Student: The target is an HPr family phosphocarrier protein from Eubacteriales. Where is the binding site?

Tutor: It spans the target's N-terminus, neighbouring strands, and a loop leading into an acidic stretch of helix. All the structures and binding effects here are computed rather than measured, so they may be mistaken.

Student: Here is the target sequence: MYSVEISVNNATGLHARPAAQLVGKAQKFSSKLIIHYNGKQADIKSIISVLAAGIKSGSVVTLEAEGSDEVEAANAIKELIESFTD

The starting binder is an antibody Fv, with heavy (HC) and light (LC) chains each numbered sequentially: VH: QVKLQQSGAEFVKAGASVKLSCKTSGYSITQQIIHWVKQSPGQGLEWIGEIIPYNDKTNYNQKFKGKATLTVDKSSSTAYMHLNSLTSEDSAVYYCTSKYSRRESWGQGTTVTVSS VL: DIELTQSPLSLPVSLGDQASISCTSSQSLLDKIGKYSLHWYLQKPGQSPKLLIYTASNRASGVPDRFSGSGSGTDFTLKISRVEAADLGIYFCSQSLNNTVTFGGGTKLEIK

Structure prediction before any mutation:
């Protein structure tokens, strides 16, 4: 198990378009991928789970990754989320 | 299982620099996190820092910022630590360790002896 | 910086005894995932440290079940139910909260 903190710096947070990009990227990895935010958990391979978490601009979240590709998956997702500019 | 093979003992003069190596095998280095640890007689274990070979990101113990520089050569699966401006206080055994999945492997250690 | 204090510094035992080693942190080691980021290592004479217990209570691969870890918050314990000669050496606790690592000062397990 490996975890990273991720800053959600884009103006609109993880809404429909960023959420769709996140889910699409996350589904490419075999690891279990869970975001922890304000006591909630979001399976980031599920669009419904990501949207339900309501992750807002300016948030810092914790990504938990577990699997054979956990380090690659966690860091790729961190790079993606932190690259969002809208 | 990840195996870690460290470079041989170093005998260096104060003020010099040294570059230690840590060759990994048995698991993709991009799925590992490499840490370096100092063991001094009577001071126990001190964490120096970590490097993530996937993106070369480093995180250092504040005490070792400016002293240690961590790098990785992914093509040779080898991590390196450069120690600069050596003093007698840098004389120690230095370990590389690999954290991968729920496992952790340690190298055999490299002794650095700094002469005044 | 998170400080870890181990007790005792030296623990003389007879083979077959139970042994108990304490590690106390200057602050809670509960992470944002709900796990305690405390680990236990054994360094046998002439060897590098080896992971025994991760996240307070999980045995690493190949570690016998006579080793058990427990604790929460700031107070953690390593227990050895029946000490064997192979268990002798120096035990370290370690924390990895907030991407920093510190080690306890060590506990030497030795024969009386």
């Amino acid at each position: 198990m490996y975890s990273v903190e991720i800053s959600v710096n884009n103006a609109t947070g993880l809404h429909a378009r960023p959420a769709a990009q996140l889910v699409g990227k996350a589904q490419k990895f075999s690891s279990k991928l869970i975001i922890h935010y304000n006591g909630k958990q979001a399976d980031i391979k599920s669009i419904i789970s990501v949207l339900a978490a309501g992750i807002k601009s300016g948030s810092v979240v914790t990504l938990e990754a577990e699997g054979s590709d956990e380090v690659e998956a966690a860091n790729a997702i961190k790079e993606l989320i932190e690259s969002f500019t809208d | 299982q990840v195996k870690l093979q460290q470079s041989g003992a170093e005998f260096v003069k104060a003020g010099a620099s040294v570059k230690l190596s840590c060759k990994t095998s048995g698991y993709s280095i991009t799925q590992q996190i490499i840490h370096w640890v100092k063991q001094s007689p009577g001071q126990g274990l001190e964490w120096i820092g970590e490097i993530i070979p996937y993106n070369d990101k480093t995180n250092y113990n504040q005490k070792f910022k400016g002293k240690a520089t961590l790098t990785v050569d992914k093509s040779s699966s080898t991590a390196y630590m450069h120690l600069n401006s050596l003093t007698s206080e840098d004389s120690a055994v230095y370990y590389c360790t690999s954290k991968y999945s729920r496992r952790e492997s340690w190298g055999q250690g490299t002794t650095v002896t700094v002469s005044s | 910086d998170i400080e870890l204090t181990q007790s005792p510094l030296s623990l003389p035992v007879s083979l077959g005894d139970q042994a108990s080693i304490s590690c106390t942190s200057s602050q809670s080691l509960l992470d944002k995932i709900g796990k305690y980021s405390l680990h236990w290592y054994l360094q046998k004479p002439g060897q590098s440290p080896k992971l025994l217990i991760y996240t307070a209570s999980n045995r690493a691969s190949g570690v016998p079940d006579r080793f058990s870890g427990s604790g929460s918050g700031t107070d953690f314990t390593l227990k050895i139910s029946r000490v064997e000669a192979a268990d002798l050496g120096i035990y370290f606790c370690s924390q990895s909260l907030n991407n920093t690592v510190t080690f306890g000062g060590g506990t030497k397990l030795e024969i009386k």

Is complex formation favoured or disfavoured by HC Tyr27Met, Ile33Pro and Tyr54Trp together?

Tutor: Strongly disfavoured, the predictions say. Originally, in CDR-H1, Tyr27 hydrogen-bonds to the backbone of target Ser68 and Ile33 rests against target Tyr2 and Val71. Tyr54, in CDR-H2, covers target Glu72 and Asn75. The variant has no reliable placement, so no single swap can be blamed.

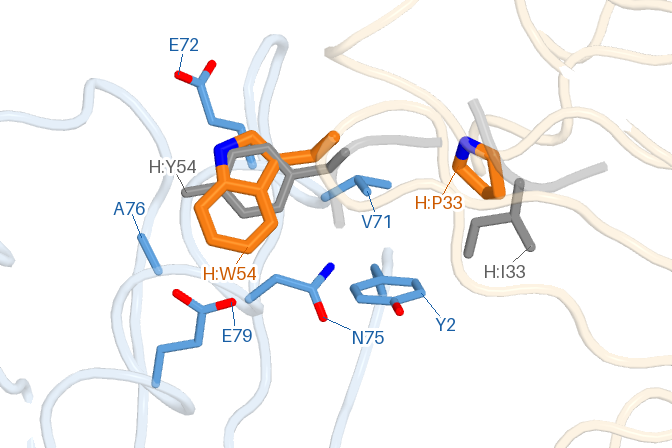
HC Tyr54Trp and Ile33Pro near target Tyr2, Val71, Glu72 and Asn75, with old side chains gray, new ones orange and target residues blue. Dashes in these pictures mark polar contacts in a single prediction; only those that persist from model to model count as bonds in the text.

Student: Would skipping the variant with HC Tyr100Arg, HC Ser101Tyr and LC Lys32Arg mean missing a better binder?

Tutor: Yes, it is predicted to bind better, and becomes the current lead. In CDR-H3, Ser101 offered a backbone hydrogen bond to target Glu70, whereas Tyr101 spreads across target Glu66, Gly67, Ser68 and Glu70. Arg100 grazes Glu70, where tyrosine had no lasting contact. In CDR-L1, Arg32 keeps the salt bridge to target Glu5 and adds packing. HC Tyr54 also gains target Ala76. The swaps share the credit.

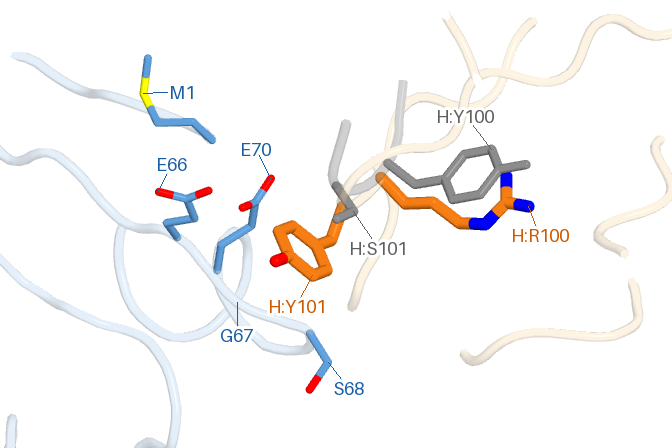
HC Ser101Tyr and Tyr100Arg beside target Glu66, Gly67, Ser68 and Glu70.

Student: Does LC Arg32His weaken binding?

Tutor: Yes, in the model it does. The salt bridge and packing with target Glu5 give way to a hydrogen bond. Shorter and mostly uncharged, histidine probably engages that carboxylate less well.

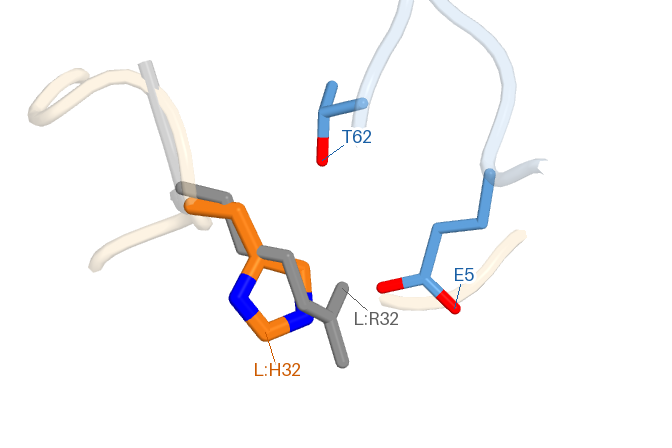
LC Arg32His near target Glu5 and Thr62.

Student: Does HC Tyr101Ser improve complementarity?

Tutor: No, predicted binding worsens. Serine hydrogen-bonds to the backbone of target Met1 and recovers its own backbone bond to target Glu70, but loses the ring's coverage of the loop. That broad contact seems to be worth more.

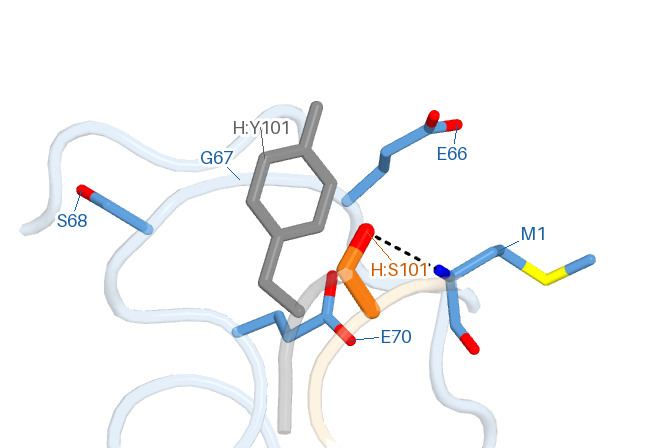
HC Tyr101Ser near target Met1, Glu66, Gly67, Ser68 and Glu70.

Student: Do HC Ile52Ala, Tyr54Asp and Tyr101Arg favour or disfavour the complex?

Tutor: They heavily disfavour it, and the prediction finds no convincing arrangement. Ile52's contact with target Asn75 is at stake, along with both tyrosine rings. Aspartate might also be repelled by target Glu72, though the effects cannot be separated.

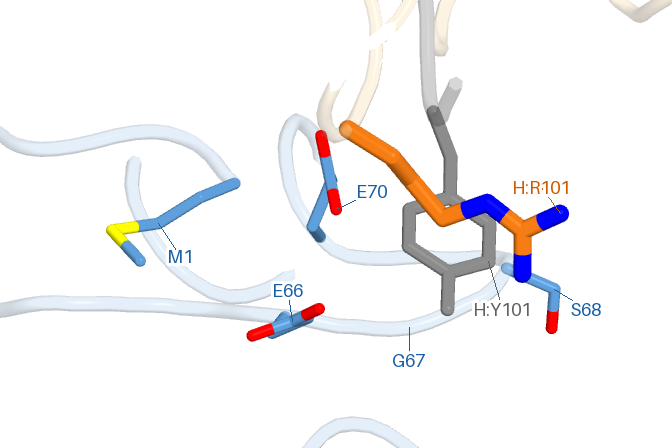
HC Tyr101Arg beside target Glu66, Gly67, Ser68 and Glu70.

Student: If I pass over HC Ser28Lys with HC Tyr54Asn and LC Ile33Trp, do I miss a better binder?

Tutor: No, expected binding falls sharply, with no trustworthy docking. Ser28 had no stable contact, but LC Ile33 nestled among target Met1, His36, Thr62 and Glu64. Tryptophan may crowd that patch, while Asn54 removes the ring from the target helix.

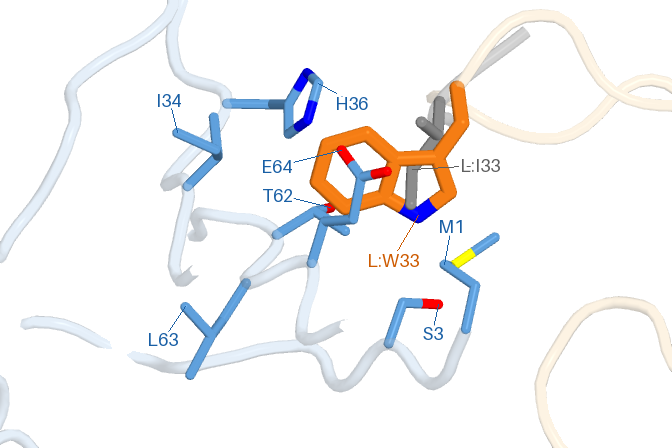
LC Ile33Trp, overlaid on the earlier design's pose, near target Met1, His36, Thr62 and Glu64.

Student: Do HC Thr30Val, Tyr54Asn and Asn55Tyr weaken binding?

Tutor: Yes, severely, and the modelled placement becomes uncertain. In the current lead, Thr30 hydrogen-bonds to target Glu72 and Asn55 to target Glu79. Valine lacks threonine's hydroxyl and the other swaps rearrange the surface facing the helix, so any of them could be responsible.

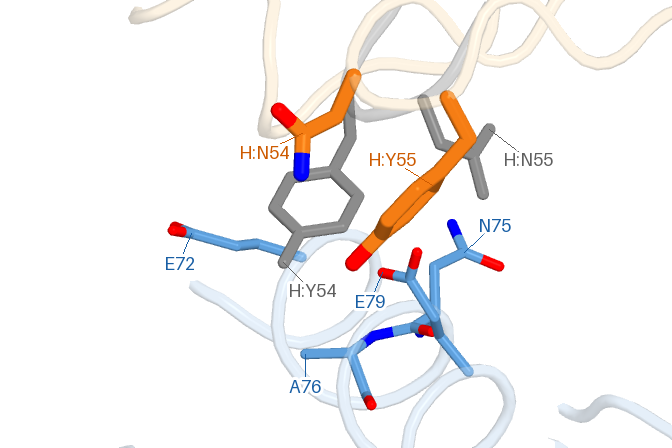
HC Asn55Tyr and Tyr54Asn facing target Glu72, Asn75, Ala76 and Glu79.

Student: Does HC Arg102Leu improve the fit?

Tutor: No, computed binding is much worse. Arg102, salt-bridged to target Glu66 at the start, only brushes it in the current lead. Leucine holds no contact, and the binder shifts. So light a touch hardly explains the loss; perhaps the charge helps orient the antibody against this acidic surface.

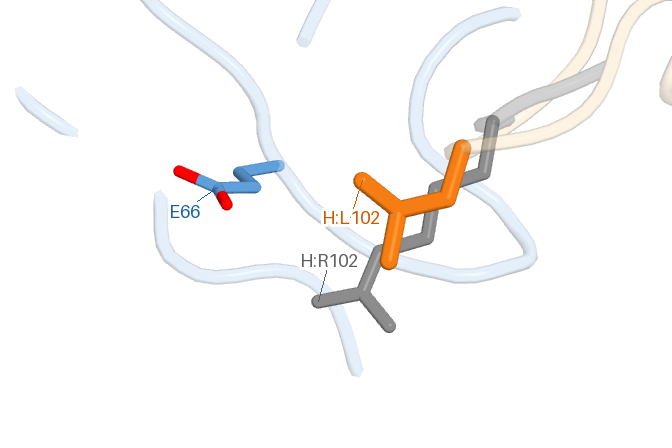
HC Arg102Leu near target Glu66.

Student: Is the complex favoured or disfavoured by HC Ile33Phe with Tyr54Phe?

Tutor: Greatly disfavoured, with no dependable structure predicted. Phenylalanine may be too bulky where Ile33 met target Tyr2 and Val71, or Tyr54 may need its hydroxyl. This pair alone cannot tell us which.

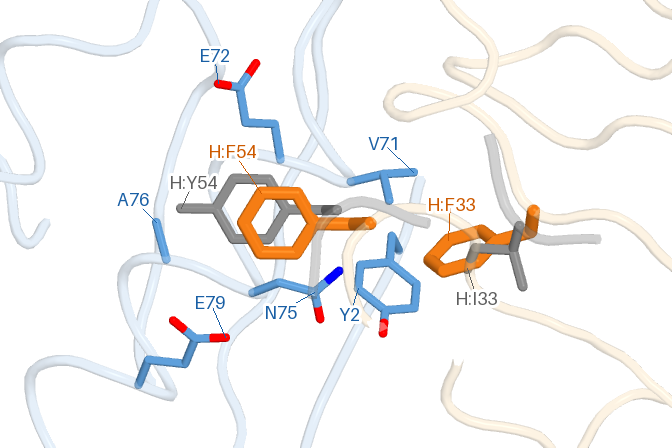
HC Tyr54Phe and Ile33Phe near target Tyr2, Val71, Glu72 and Asn75.

Student: Would dropping HC Tyr101Asn from the panel cost me a better binder?

Tutor: No, drop it; predicted binding declines. Asparagine touches target Gly67 and makes a backbone hydrogen bond to target Glu70, but gives up the wider packing. As with serine, a small polar residue seems unable to replace the ring.

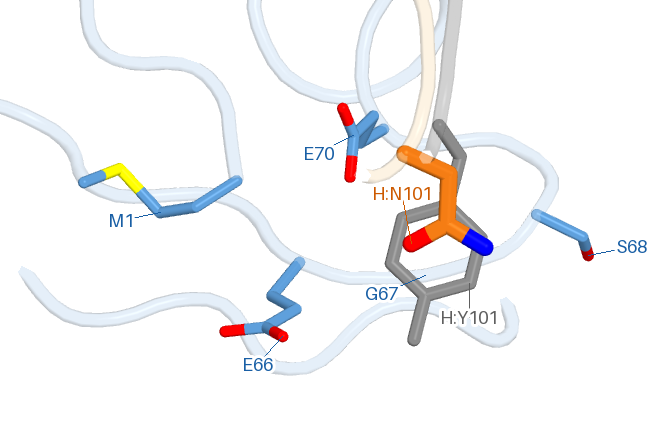
HC Tyr101Asn beside target Glu66, Gly67, Ser68 and Glu70.

Student: Does HC Ile33Leu weaken binding?

Tutor: No, it is predicted to strengthen it, making this the current lead. Both residues lie against target Tyr2 and Val71, so the contacts don't explain the gain. Leucine branches farther from the backbone and may suit this hydrophobic spot better.

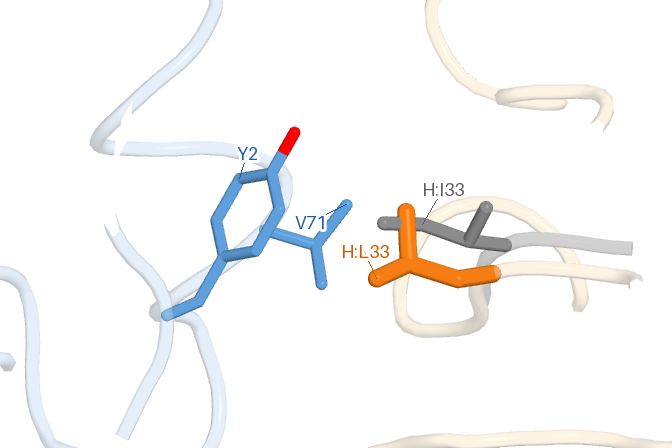
HC Ile33Leu against target Tyr2 and Val71.

Student: Do LC Arg32Ser and Ile33Phe improve complementarity?

Tutor: No, modelled binding worsens. Phe33 keeps isoleucine's partners and adds target Ser3, while HC Tyr27 and Gln31 gain hydrogen bonds to the target. But Ser32 loses the salt bridge to target Glu5, and LC Lys35 loses target Met1. Either swap could account for the decline.

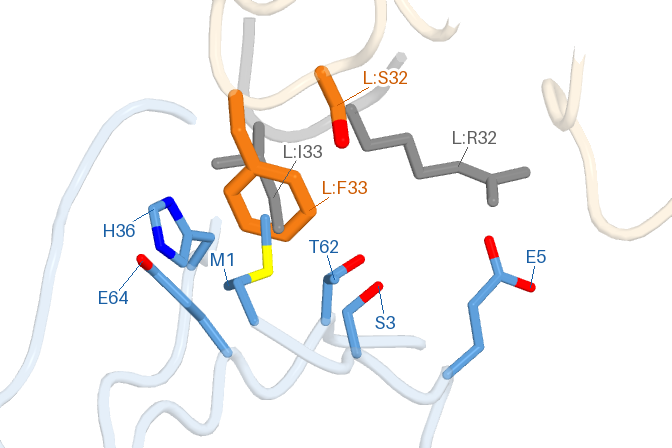
LC Ile33Phe and Arg32Ser near target Met1, Ser3, Glu5, His36, Thr62 and Glu64.

Student: Is complex formation favoured or disfavoured by HC Arg103Glu with LC Arg32Pro?

Tutor: Favoured in the prediction, so both swaps enter the current lead. Proline trades the salt bridge with target Glu5 for contact with target Thr62, and may stiffen CDR-L1. HC position 103 has no persistent contact before or after, while HC Asn55 regains its hydrogen bond to target Glu79. Neither swap is isolated, but the salt bridge appears dispensable in this combination.

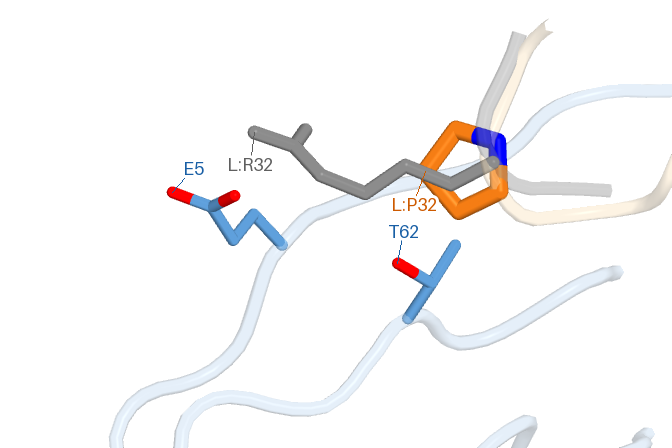
LC Arg32Pro near target Glu5 and Thr62.

Student: Would leaving out the variant with HC Leu33Ala, Tyr54Gly and Asn55Phe mean missing a better binder?

Tutor: No, it is expected to bind far worse, and no credible complex emerges. Alanine and glycine strip away side chains that covered target Tyr2, Val71 and the helix, while phenylalanine cannot replace Asn55's hydrogen bond to target Glu79. These losses plausibly add up.

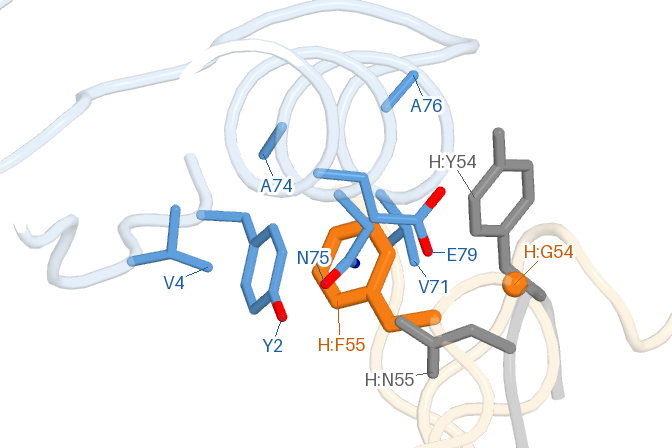
HC Asn55Phe and Tyr54Gly, overlaid on the earlier design's pose, near target Val71, Asn75, Ala76 and Glu79.

Student: Does HC Arg100Leu weaken binding?

Tutor: Yes, drastically, by prediction. Both residues merely skim target Ser68 and Glu70, but other contacts change. HC Gln31 and Tyr101 gain hydrogen bonds involving backbone, while HC Leu33 loses target Val71, Asn55 loses Glu79 and Tyr101 loses Ser68. Arginine may help seat the interface through its charge.

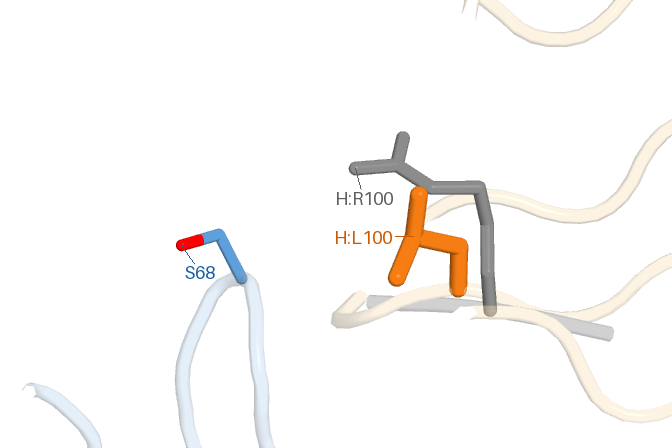
HC Arg100Leu near target Ser68.

Student: Does HC Tyr54Phe alone improve complementarity?

Tutor: No, computed binding is about the same, and the current lead keeps tyrosine. Either ring covers target Glu72, Asn75 and Ala76, so the hydroxyl looks unnecessary. That points to HC Ile33Phe as the likelier problem in the earlier pair, although the background differed.

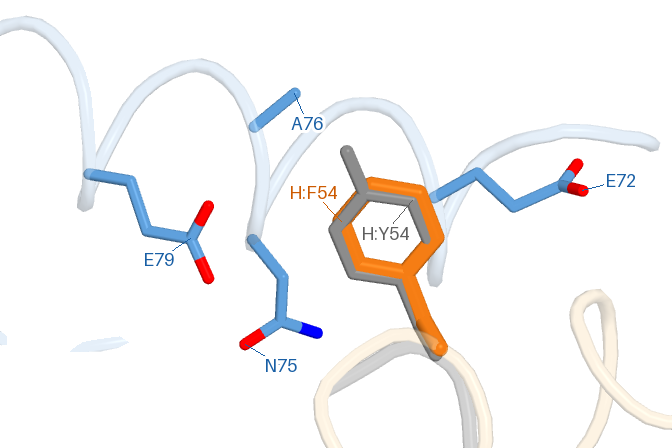
HC Tyr54Phe against target Glu72, Asn75 and Ala76.

Student: Does HC Gln31Ile favour or disfavour the complex?

Tutor: The model says it disfavours it. Glutamine lightly touches target Ser68, Val71 and Glu72. Isoleucine presses against Glu72, but neighbouring HC Thr30 loses its packing there. A flexible polar side chain probably suits this charged spot better.

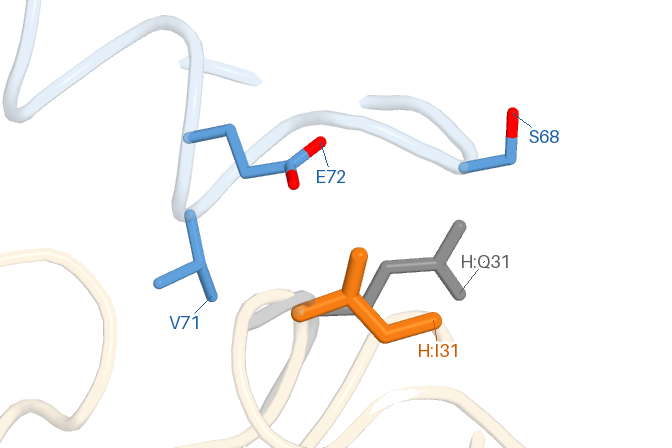
HC Gln31Ile near target Ser68, Val71 and Glu72.

Student: If I set aside HC Tyr54Thr with HC Arg100Tyr and LC Ile33Asn, do I lose a better binder?

Tutor: No, predicted binding is far poorer and the placement unresolved. The variant removes the ring on the target helix, the positive charge near target Glu70, and the hydrophobic side chain beside target Met1 and His36. Their separate costs are unknown.

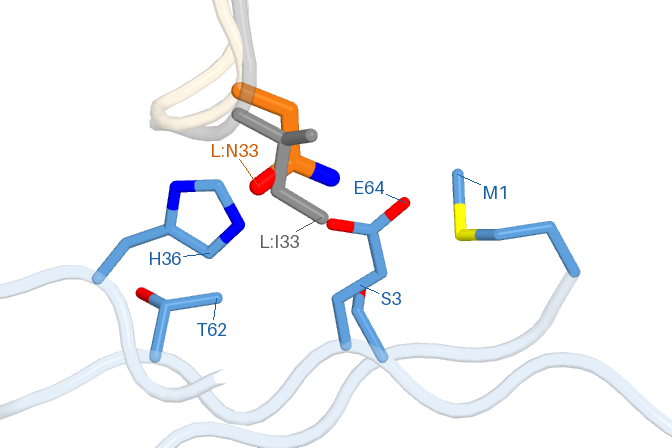
LC Ile33Asn, overlaid on the earlier design's pose, near target Met1, His36, Thr62 and Glu64.

Student: Which design comes out best overall?

Tutor: The one carrying HC Ile33Leu, Tyr100Arg, Ser101Tyr and Arg103Glu, with LC Lys32Pro by way of arginine. It is predicted to bind far better than the start, with a confidently modelled interface.

Its sequence is: VH: QVKLQQSGAEFVKAGASVKLSCKTSGYSITQQLIHWVKQSPGQGLEWIGEIIPYNDKTNYNQKFKGKATLTVDKSSSTAYMHLNSLTSEDSAVYYCTSKRYREESWGQGTTVTVSS VL: DIELTQSPLSLPVSLGDQASISCTSSQSLLDPIGKYSLHWYLQKPGQSPKLLIYTASNRASGVPDRFSGSGSGTDFTLKISRVEAADLGIYFCSQSLNNTVTFGGGTKLEIK

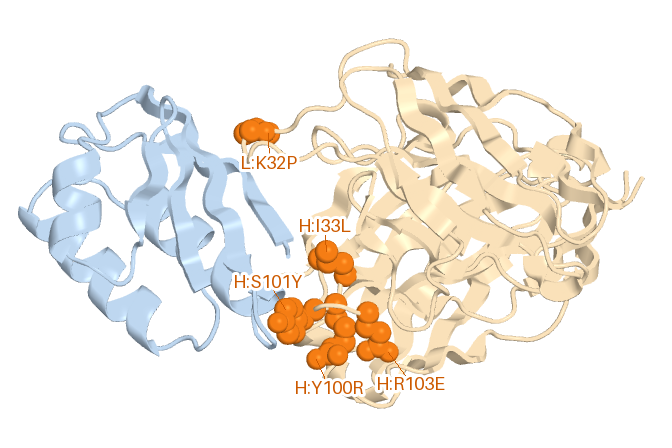
The whole final complex, with the target pale blue, the binder pale orange and side chains that differ from the start as orange spheres.

Student: So what does this target want from a binder?

Tutor: The predictions favour two aromatic rings: HC Tyr101 across the target loop from Glu66 to Glu70, and tyrosine or phenylalanine at HC 54 over target Glu72, Asn75 and Ala76. They favour aliphatic side chains too, with HC Leu33 against target Tyr2 and Val71, and LC Ile33 among target Met1, His36, Thr62 and Glu64. LC Pro32 and Lys35 flank that patch, meeting target Thr62 and Met1, though proline's benefit is seen only alongside HC Glu103.

Along the acidic helix, the preferred design stays polar, with HC Thr30 and Asn55 hydrogen-bonding to target Glu72 and Glu79, and Gln31 nearby. The predictions also favour arginine at HC 100 and 102, despite their faint contacts. They argue against leucine at either position, small polar residues at HC 101, isoleucine at HC 31 and histidine at LC 32. Avoid changing HC 54 together with other contact residues as well, since every such variant loses its reliable placement.